Nanobody mutations against propanediol dehydratase

Target, propanediol dehydratase from Syntrophomonadaceae (possibly a single domain): MRDLTAKETLSIVVCHEDGESARQLAEYASRGIEEEHMPVLLLPVATGNSIELARLACETSLLAVGVGIDQQGSISLTHFQMPADKPVLHAPSGSDTRKARLMGGNAARLYKRIPFIFE

Starting nanobody, numbered sequentially along the chain: QVQLVESGGGLVQAGGSLRLSCAASGFTFGNNANWWYRQAPGKEREWVAAISGRFGRTWYADSVKGRFTISRDNAKNTVYLQMNSLKPEDTAVYYCNVVAPESEYGRSNYWGQGTQVTVSA

Backbone model:
């Protein structure tokens, strides 16, 4: 019997809107997290902007780090200690899969407390 | 010291209503998200509803949208799931979940024991 909750306790969380666009970006963000050797949990939710979704994600993560992705291609990264409306990093609408993967890597780097990578 | 206790489950006829409660002790829900999950026999546990701590924004699985409402009363340190227009497919054990501080240095994932909801045809 699988317990999905055990996976959630050890992961950076990525919350994303329903839809192909947000799901694809979330998959690439997940790859970025895994490339930095961190566990990731993807949680599709029905609707929300990236900032709200990142907040839900970090509030759900035992590692206190969350990524939110919406259907407009906006991506937000935050930590539980940040104010709810002020993400650590925010990519505005129109993000491509390369930006999503980079943001995922930076989610892992935020947890490890090492410098972000920008392109 | 930290506990979540679900209550309010039971047997109900299709079309009926139930209200589940999840009371927390040993911590306050505060800025932490609360989730309701359910697990039917022979199936994987699935999320049902979520409420964010800071925004109070709610989310619902498609199978329950329009019928279920999650809410939170911070003064009573309790989260609720109002379930209306219940269907036999809603039959499951319902679980409350939160990630919250265990100590100054850590966070823990807390689950209640679950409460059985059975909806007869």
């Amino acid at each position: 019997m699988r317990d999905l909750t055990a996976k959630e306790t050890l992961s950076i969380v990525v919350c994303h809107e329903d839809g192909e666009s947000a799901r694809q970006l979330a998959e690439y963000a997940s790859r970025g997290i895994e490339e930095e050797h961190m566990p990731v949990l993807l949680l599709p939710v029905a609707t929300g902007n990236s900032i709200e979704l990142a907040r839900l994600a970090c509030e759900t993560s035992l590692l206190a780090v969350g990524v939110g992705i919406d259907q407009q291609g906006s991506i937000s990264l935050t930590h539980f200690q940040m104010p709810a409306d002020k993400p650590v990093l925010h990519a505005p609408s129109g993000s491509d899969t390369r930006k999503a993967r980079l943001m995922g890597g930076n989610a892992a780097r935020l947890y490890k407390r090492i410098p972000f990578i920008f392109e | 010291q930290v506990q979540l206790v679900e209550s309010g489950g039971g047997l109900v006829q299709a079309g009926g209503s139930l209200r589940l409660s999840c009371a927390a002790s040993g911590f306050t829900f505060g800025n932490n998200a609360n989730w309701w999950y359910r697990q039917a026999p022979g199936k994987e546990r699935e999320w049902v509803a979520a409420i964010s701590g800071r925004f109070g924004r709610t989310w619902y699985a498609d199978s329950v949208k329009g019928r279920f409402t999650i809410s939170r009363d911070n003064a009573k340190n309790t989260v609720y799931l109002q379930m209306n227009s219940l269907k036999p497919e809603d039959t499951a054990v319902y679980y409350c979940n939160v990630v919250a501080p265990e100590s100054e240095y850590g966070r823990s994932n807390y689950w209640g024991q679950g409460t059985q909801v059975t909806v007869s045809a």

All structures and binding effects here came from computation, not measurement.

Mutant 1. R107→T replaced a CDR3 arginine that hydrogen-bonded to the backbone of target E59 and S61 and lay against L62 and F80. The mutant was predicted to bind less avidly than the starting design, which remained the baseline. No reliable pose emerged; threonine was probably too short to reach those backbone groups.

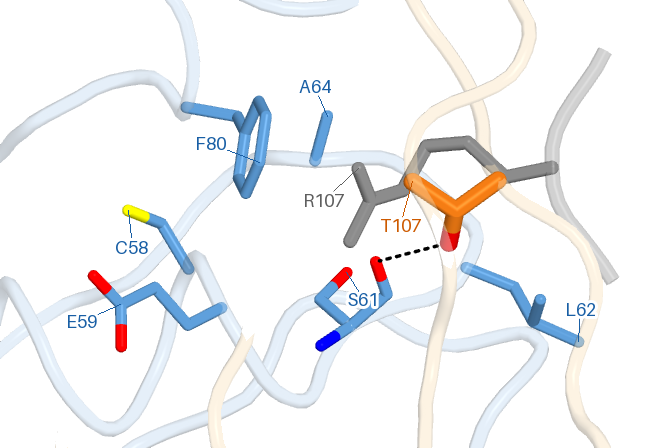
R107→T near target E59, S61, L62 and F80, with the old side chain gray, the new one orange and target residues blue. In every panel, a dashed line is a polar contact in that particular model; a bond that most other predictions lack is treated as absent in the text.

Mutant 2. R107→V removed the same arginine, with its bonds to target E59 and S61. The result was a large predicted loss of affinity. The binder could not be placed with confidence, but a short hydrophobic group seemed no substitute for arginine's reach and hydrogen-bond donors.

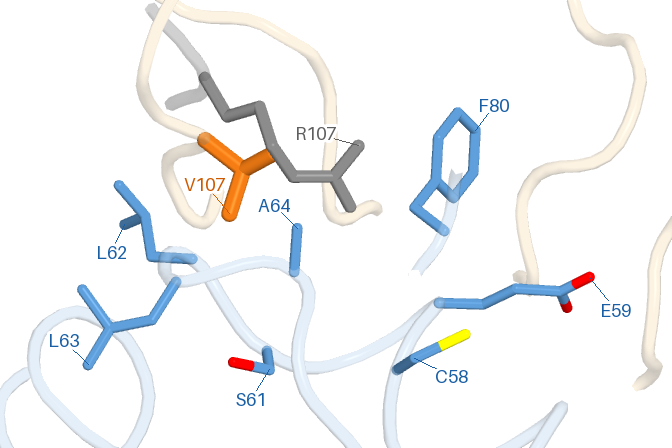
R107→V, overlaid on the baseline pose, near target E59, S61, L62 and F80.

Mutant 3. W59→M changed a CDR2 tryptophan that rested on target V45, L53 and L56 and hydrogen-bonded to the T47 backbone. Predicted binding deteriorated. The new geometry was uncertain, though methionine, while hydrophobic, lacks the broad ring and NH donor that presumably suited this patch.

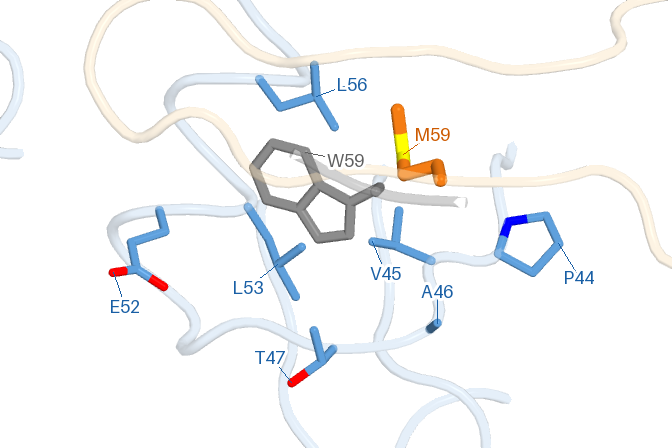
W59→M near target V45, T47, L53 and L56.

Mutant 4. A33→H + N109→M altered a CDR1 alanine touching target E59 and a CDR3 asparagine bonded to the backbone of target T5. Once both were introduced, the modeled interaction weakened. No dependable pose was found. Histidine may have crowded target E59, but the two effects could not be separated.

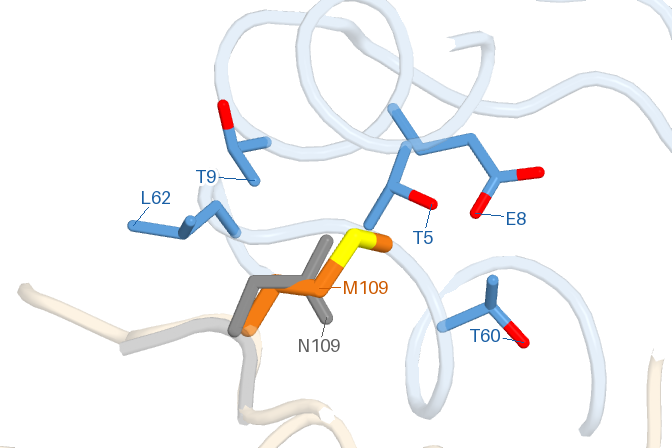
N109→M, overlaid on the baseline pose, near target T5, T9 and L62.

Mutant 5. N32→V replaced a CDR1 asparagine lying against target F80. When it was modeled, the complex was about as stable as before, and the mutation was not kept. Valine only grazed target E59, and binder N31 also lost its contact with F80, suggesting that these CDR1 contacts contributed little.

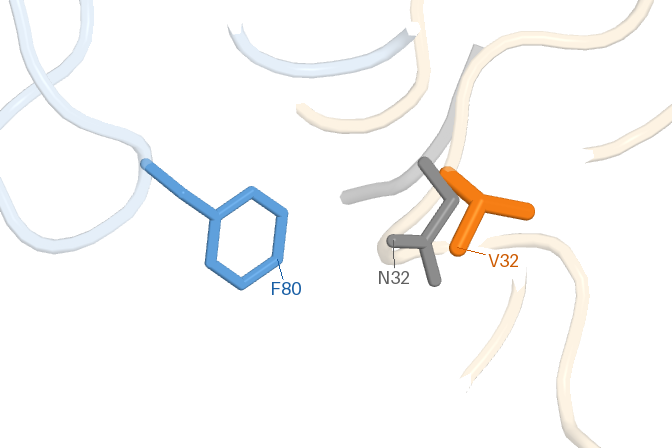
N32→V near target F80.

Mutant 6. R57→V removed a CDR2 arginine that formed a salt bridge with target E52 and hydrogen-bonded to the side chain and backbone of T47. The mutation was expected to leave the nanobody less able to bind. Its placement was unresolved, but valine's side chain can make none of those polar interactions, a likely cause.

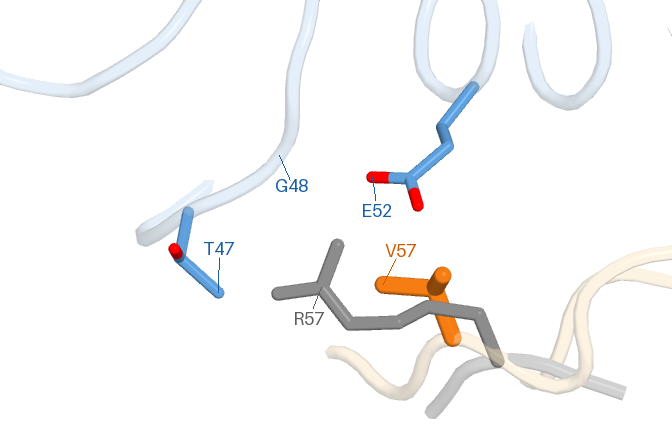
R57→V near target T47, G48 and E52.

Mutant 7. R57→Q + R107→W exchanged two binder arginines, the first engaging target T47 and E52, the second E59, S61, L62 and F80. The mutant was predicted to bind far less avidly than the baseline. It gave no trustworthy pose. Neutral replacements probably could not reproduce the arginines' polar contacts, although each mutation's share was unknown.

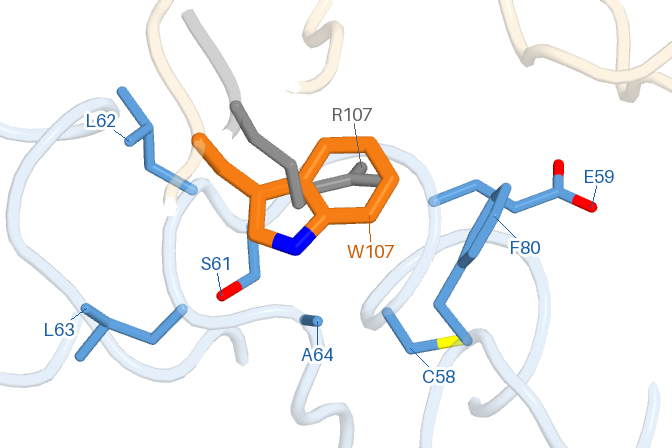
R107→W, overlaid on the baseline pose, near target E59, S61, L62 and F80.

Mutant 8. S52→F + V99→S changed a CDR2 serine that brushed target E59 and a CDR3 valine seated on target T60 and L62. Predicted affinity fell sharply. With the pose undetermined, crowding by phenylalanine and loss of valine's hydrophobic contact were both plausible explanations.

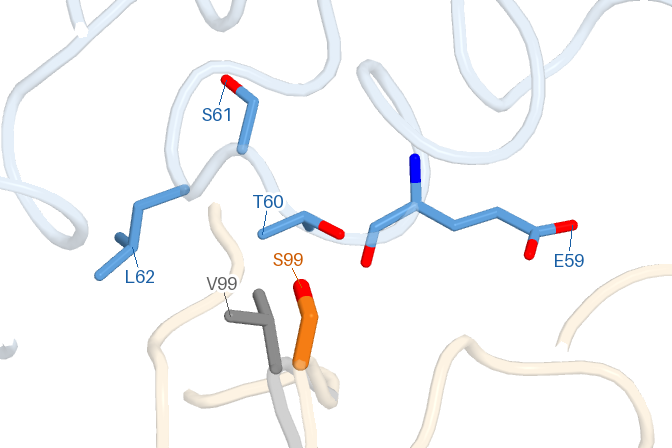
V99→S, overlaid on the baseline pose, near target T60 and L62.

Mutant 9. W35→M replaced a CDR1 tryptophan that covered target L43, L56 and T60 and hydrogen-bonded to T60. Computed binding deteriorated, leaving the starting design as the baseline. No clear arrangement emerged; a flexible methionine probably covered less of this surface, and it could not donate the hydrogen bond.

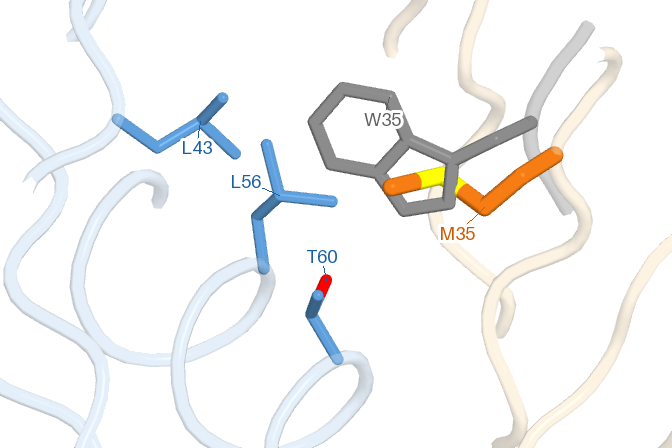
W35→M near target L43, L56 and T60.

Mutant 10. S108→E changed a CDR3 serine in marginal contact with target L62. Once it was introduced, the predicted interaction strengthened, and this mutant became the baseline. Glutamate also only skimmed L62, so the contacts did not explain the gain.

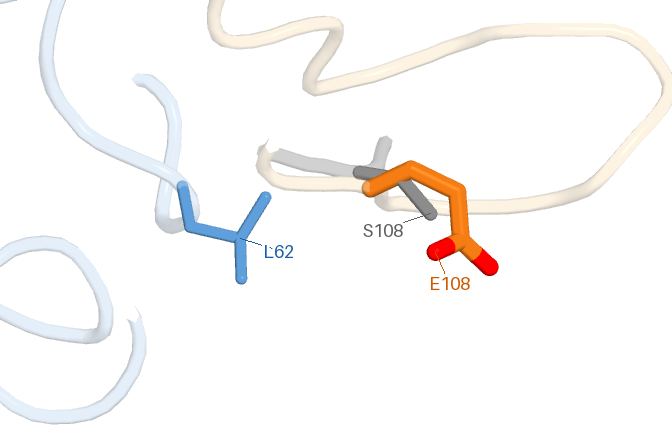
S108→E near target L62.

Mutant 11. R57→S shortened the CDR2 arginine that still hydrogen-bonded to target T47 and paired with E52. The modeled complex was destabilized relative to the new baseline. Serine made no lasting contact with the target. Together with the valine result, this suggested that the position needed length and positive charge, and that polarity alone was insufficient.

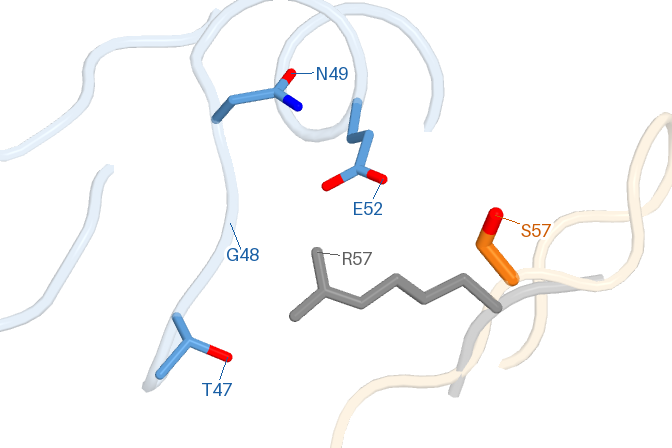
R57→S near target T47 and E52.

Mutant 12. R54→S + P101→A changed two binder loops. In CDR2, R54 lay against target A84 and the like-charged R55, and its backbone bonded to E59; in CDR3, P101 touched target F80. The pair was predicted to leave the nanobody far better able to bind, and both mutations joined the baseline. Binder S54 kept the backbone bond and added hydrogen bonds to target R55 and E59, while binder A101 had no persistent contact. Binder A33 also gained a backbone-to-backbone bond with target E59. Trading charge repulsion for hydrogen bonds was a plausible reason, but neither mutation was tried alone.

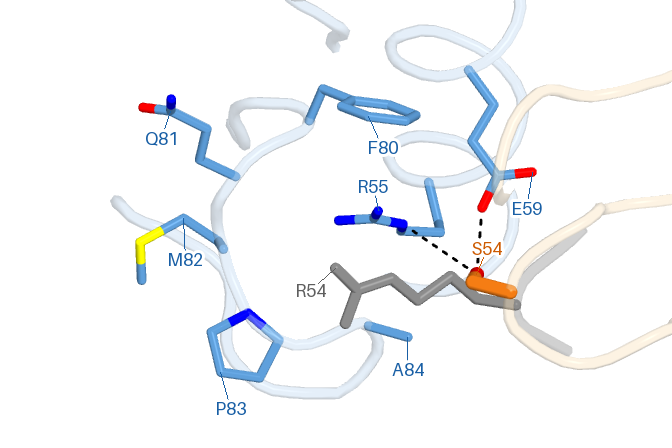
R54→S near target R55, E59 and A84.

Mutant 13. F55→I replaced a CDR2 phenylalanine resting on the target's helical residues E52 and R55. The mutant was predicted to bind more avidly and was carried forward as the baseline. Isoleucine touched only E52. The smaller, branched side chain may have fitted more easily beside the helix, though the contacts alone did not show why.

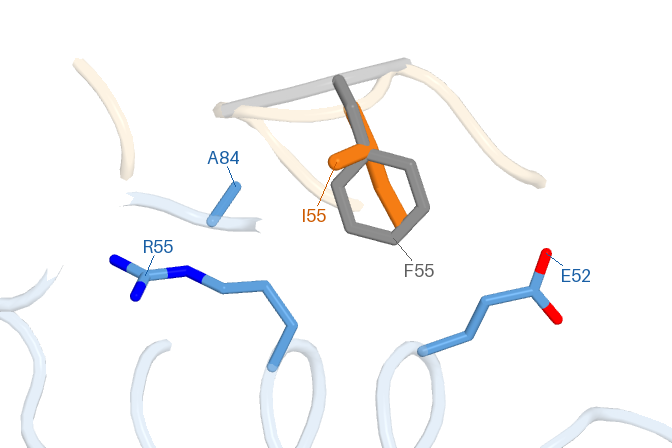
F55→I near target E52, R55 and A84.

Mutant 14. N31→S shortened a CDR1 asparagine in contact with target F80. Predicted affinity was roughly at parity, and the baseline stood. Serine still lay against F80, so either small polar residue seemed adequate.

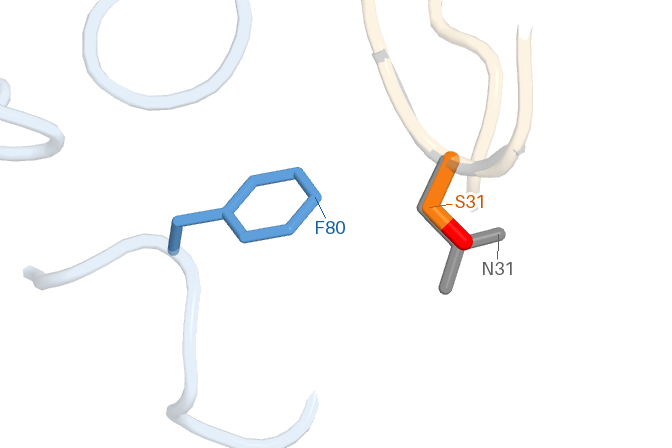
N31→S near target F80.

Mutant 15. G53→K replaced a CDR2 glycine whose backbone hydrogen-bonded to target E59. Computed binding remained comparable, and glycine was retained. Lysine found no steady partner, and binder S54 lost its bond to target R55 and its backbone bond to E59. The contacts did not explain why these losses were tolerated.

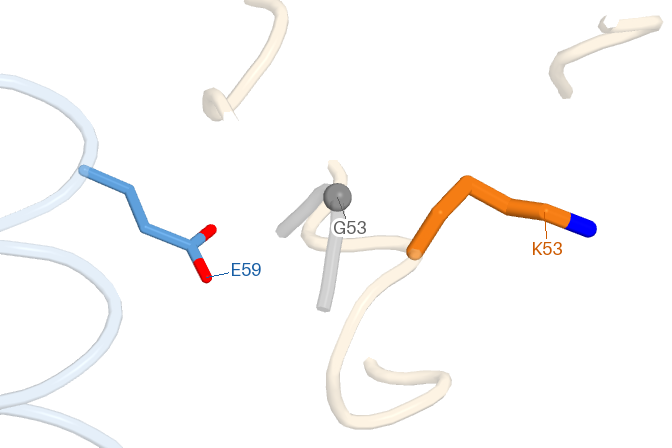
G53→K near target E59.

Mutant 16. V99→A + N109→W changed the CDR3 valine on target T60 and L62 and the CDR3 asparagine now bonded to target T9. With both introduced, the modeled interaction persisted at about the same strength, and neither was adopted. Alanine made only glancing contacts, and binder R107 lost touch with target A64, but tryptophan settled against target L4, T60 and L62 and bonded to the T60 backbone. Its added contact may have offset the losses.

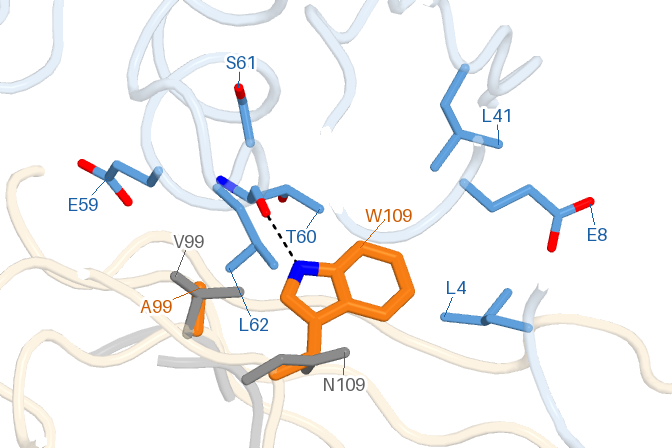
V99→A + N109→W near target L4, T60 and L62.

Mutant 17. S52→D replaced the CDR2 serine that, in this baseline, hydrogen-bonded to target E59. When it was modeled, the complex was strongly destabilized. Aspartate put a negative charge beside E59, binder S54 lost its backbone bond to that residue, and binder I55 lost contact with target E52. Repulsion between the carboxylates probably disturbed this stretch of CDR2.

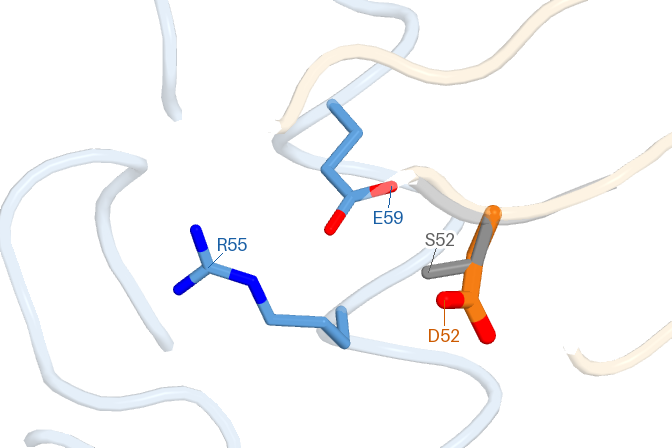
S52→D near target R55 and E59.

Mutant 18. W59→H changed the CDR2 tryptophan that now spanned target V45, E52, L53 and L56 and bonded to the T47 backbone. The mutation was expected to leave the nanobody less able to bind. Histidine preserved the hydrogen bond and the V45 and L56 contacts but no longer reached E52 or L53. As with methionine, the likely deficit was tryptophan's broad surface.

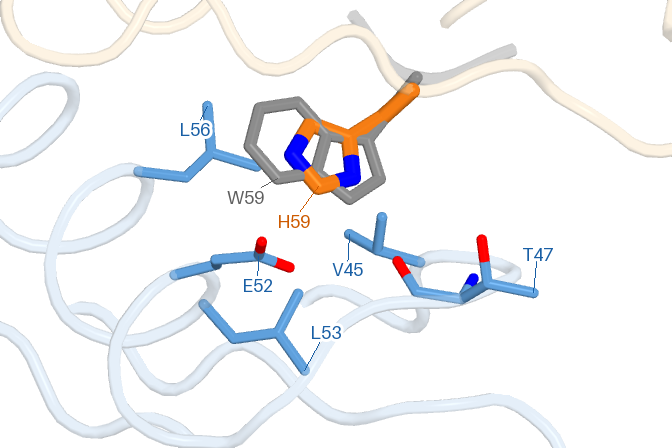
W59→H near target V45, T47, E52, L53 and L56.

Mutant 19. I55→Y replaced the CDR2 isoleucine touching target E52. The mutant was predicted to bind less avidly than the baseline, so isoleucine stayed. Tyrosine contacted target E52, R55 and A84 and hydrogen-bonded to the A84 backbone, additions that did not account for the loss. Since phenylalanine had also fared worse than isoleucine, an aromatic ring may have been awkward here.

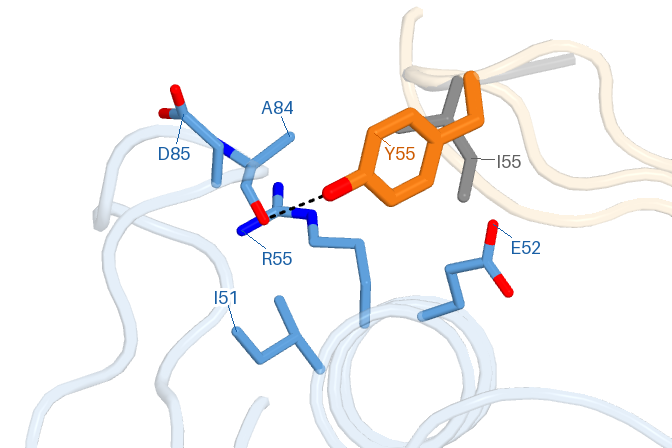
I55→Y near target E52, R55 and A84.

The best design overall carried R54→S + F55→I + P101→A + S108→E. It was predicted to bind far better than the starting nanobody, with a confidently modeled interface.

Final sequence: QVQLVESGGGLVQAGGSLRLSCAASGFTFGNNANWWYRQAPGKEREWVAAISGSIGRTWYADSVKGRFTISRDNAKNTVYLQMNSLKPEDTAVYYCNVVAAESEYGRENYWGQGTQVTVSA

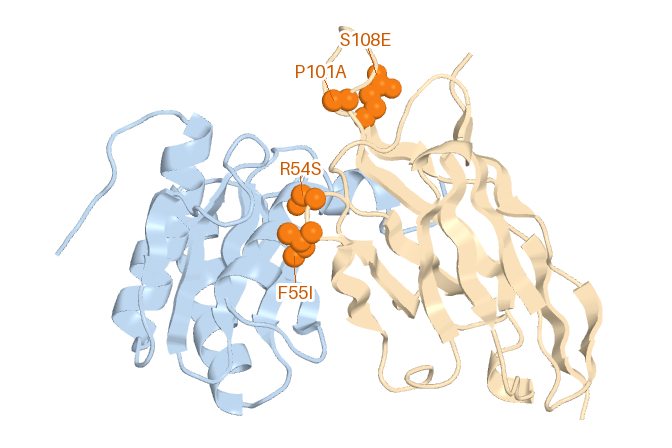
The whole final complex, with the target pale blue, the binder pale orange and the side chains that differ from the start as orange spheres.

The predictions favored a binder with tryptophans at 35 and 59, covering the target's hydrophobic patch of L43, V45, L53 and L56. They also favored two long, positively charged binder residues: R57 for target T47 and E52, and R107 for the target backbone at C58, E59 and S61. Around target R55 and E59, the preferred design used small, neutral hydrogen-bonding serines at binder 52 and 54, the latter introduced together with A101. Isoleucine was favored at binder 55, as was glutamate at 108 for no evident structural reason. Binder positions 31, 32 and 53 tolerated the mutations tried, and 99 and 109 tolerated one paired exchange.

The predictions argued against shrinking either tryptophan, replacing binder R57 or R107, placing an acid beside target E59, or using an aromatic ring at binder 55. Less directly, they also disfavored a positive charge next to target R55. Additional contacts did not by themselves mean stronger predicted binding.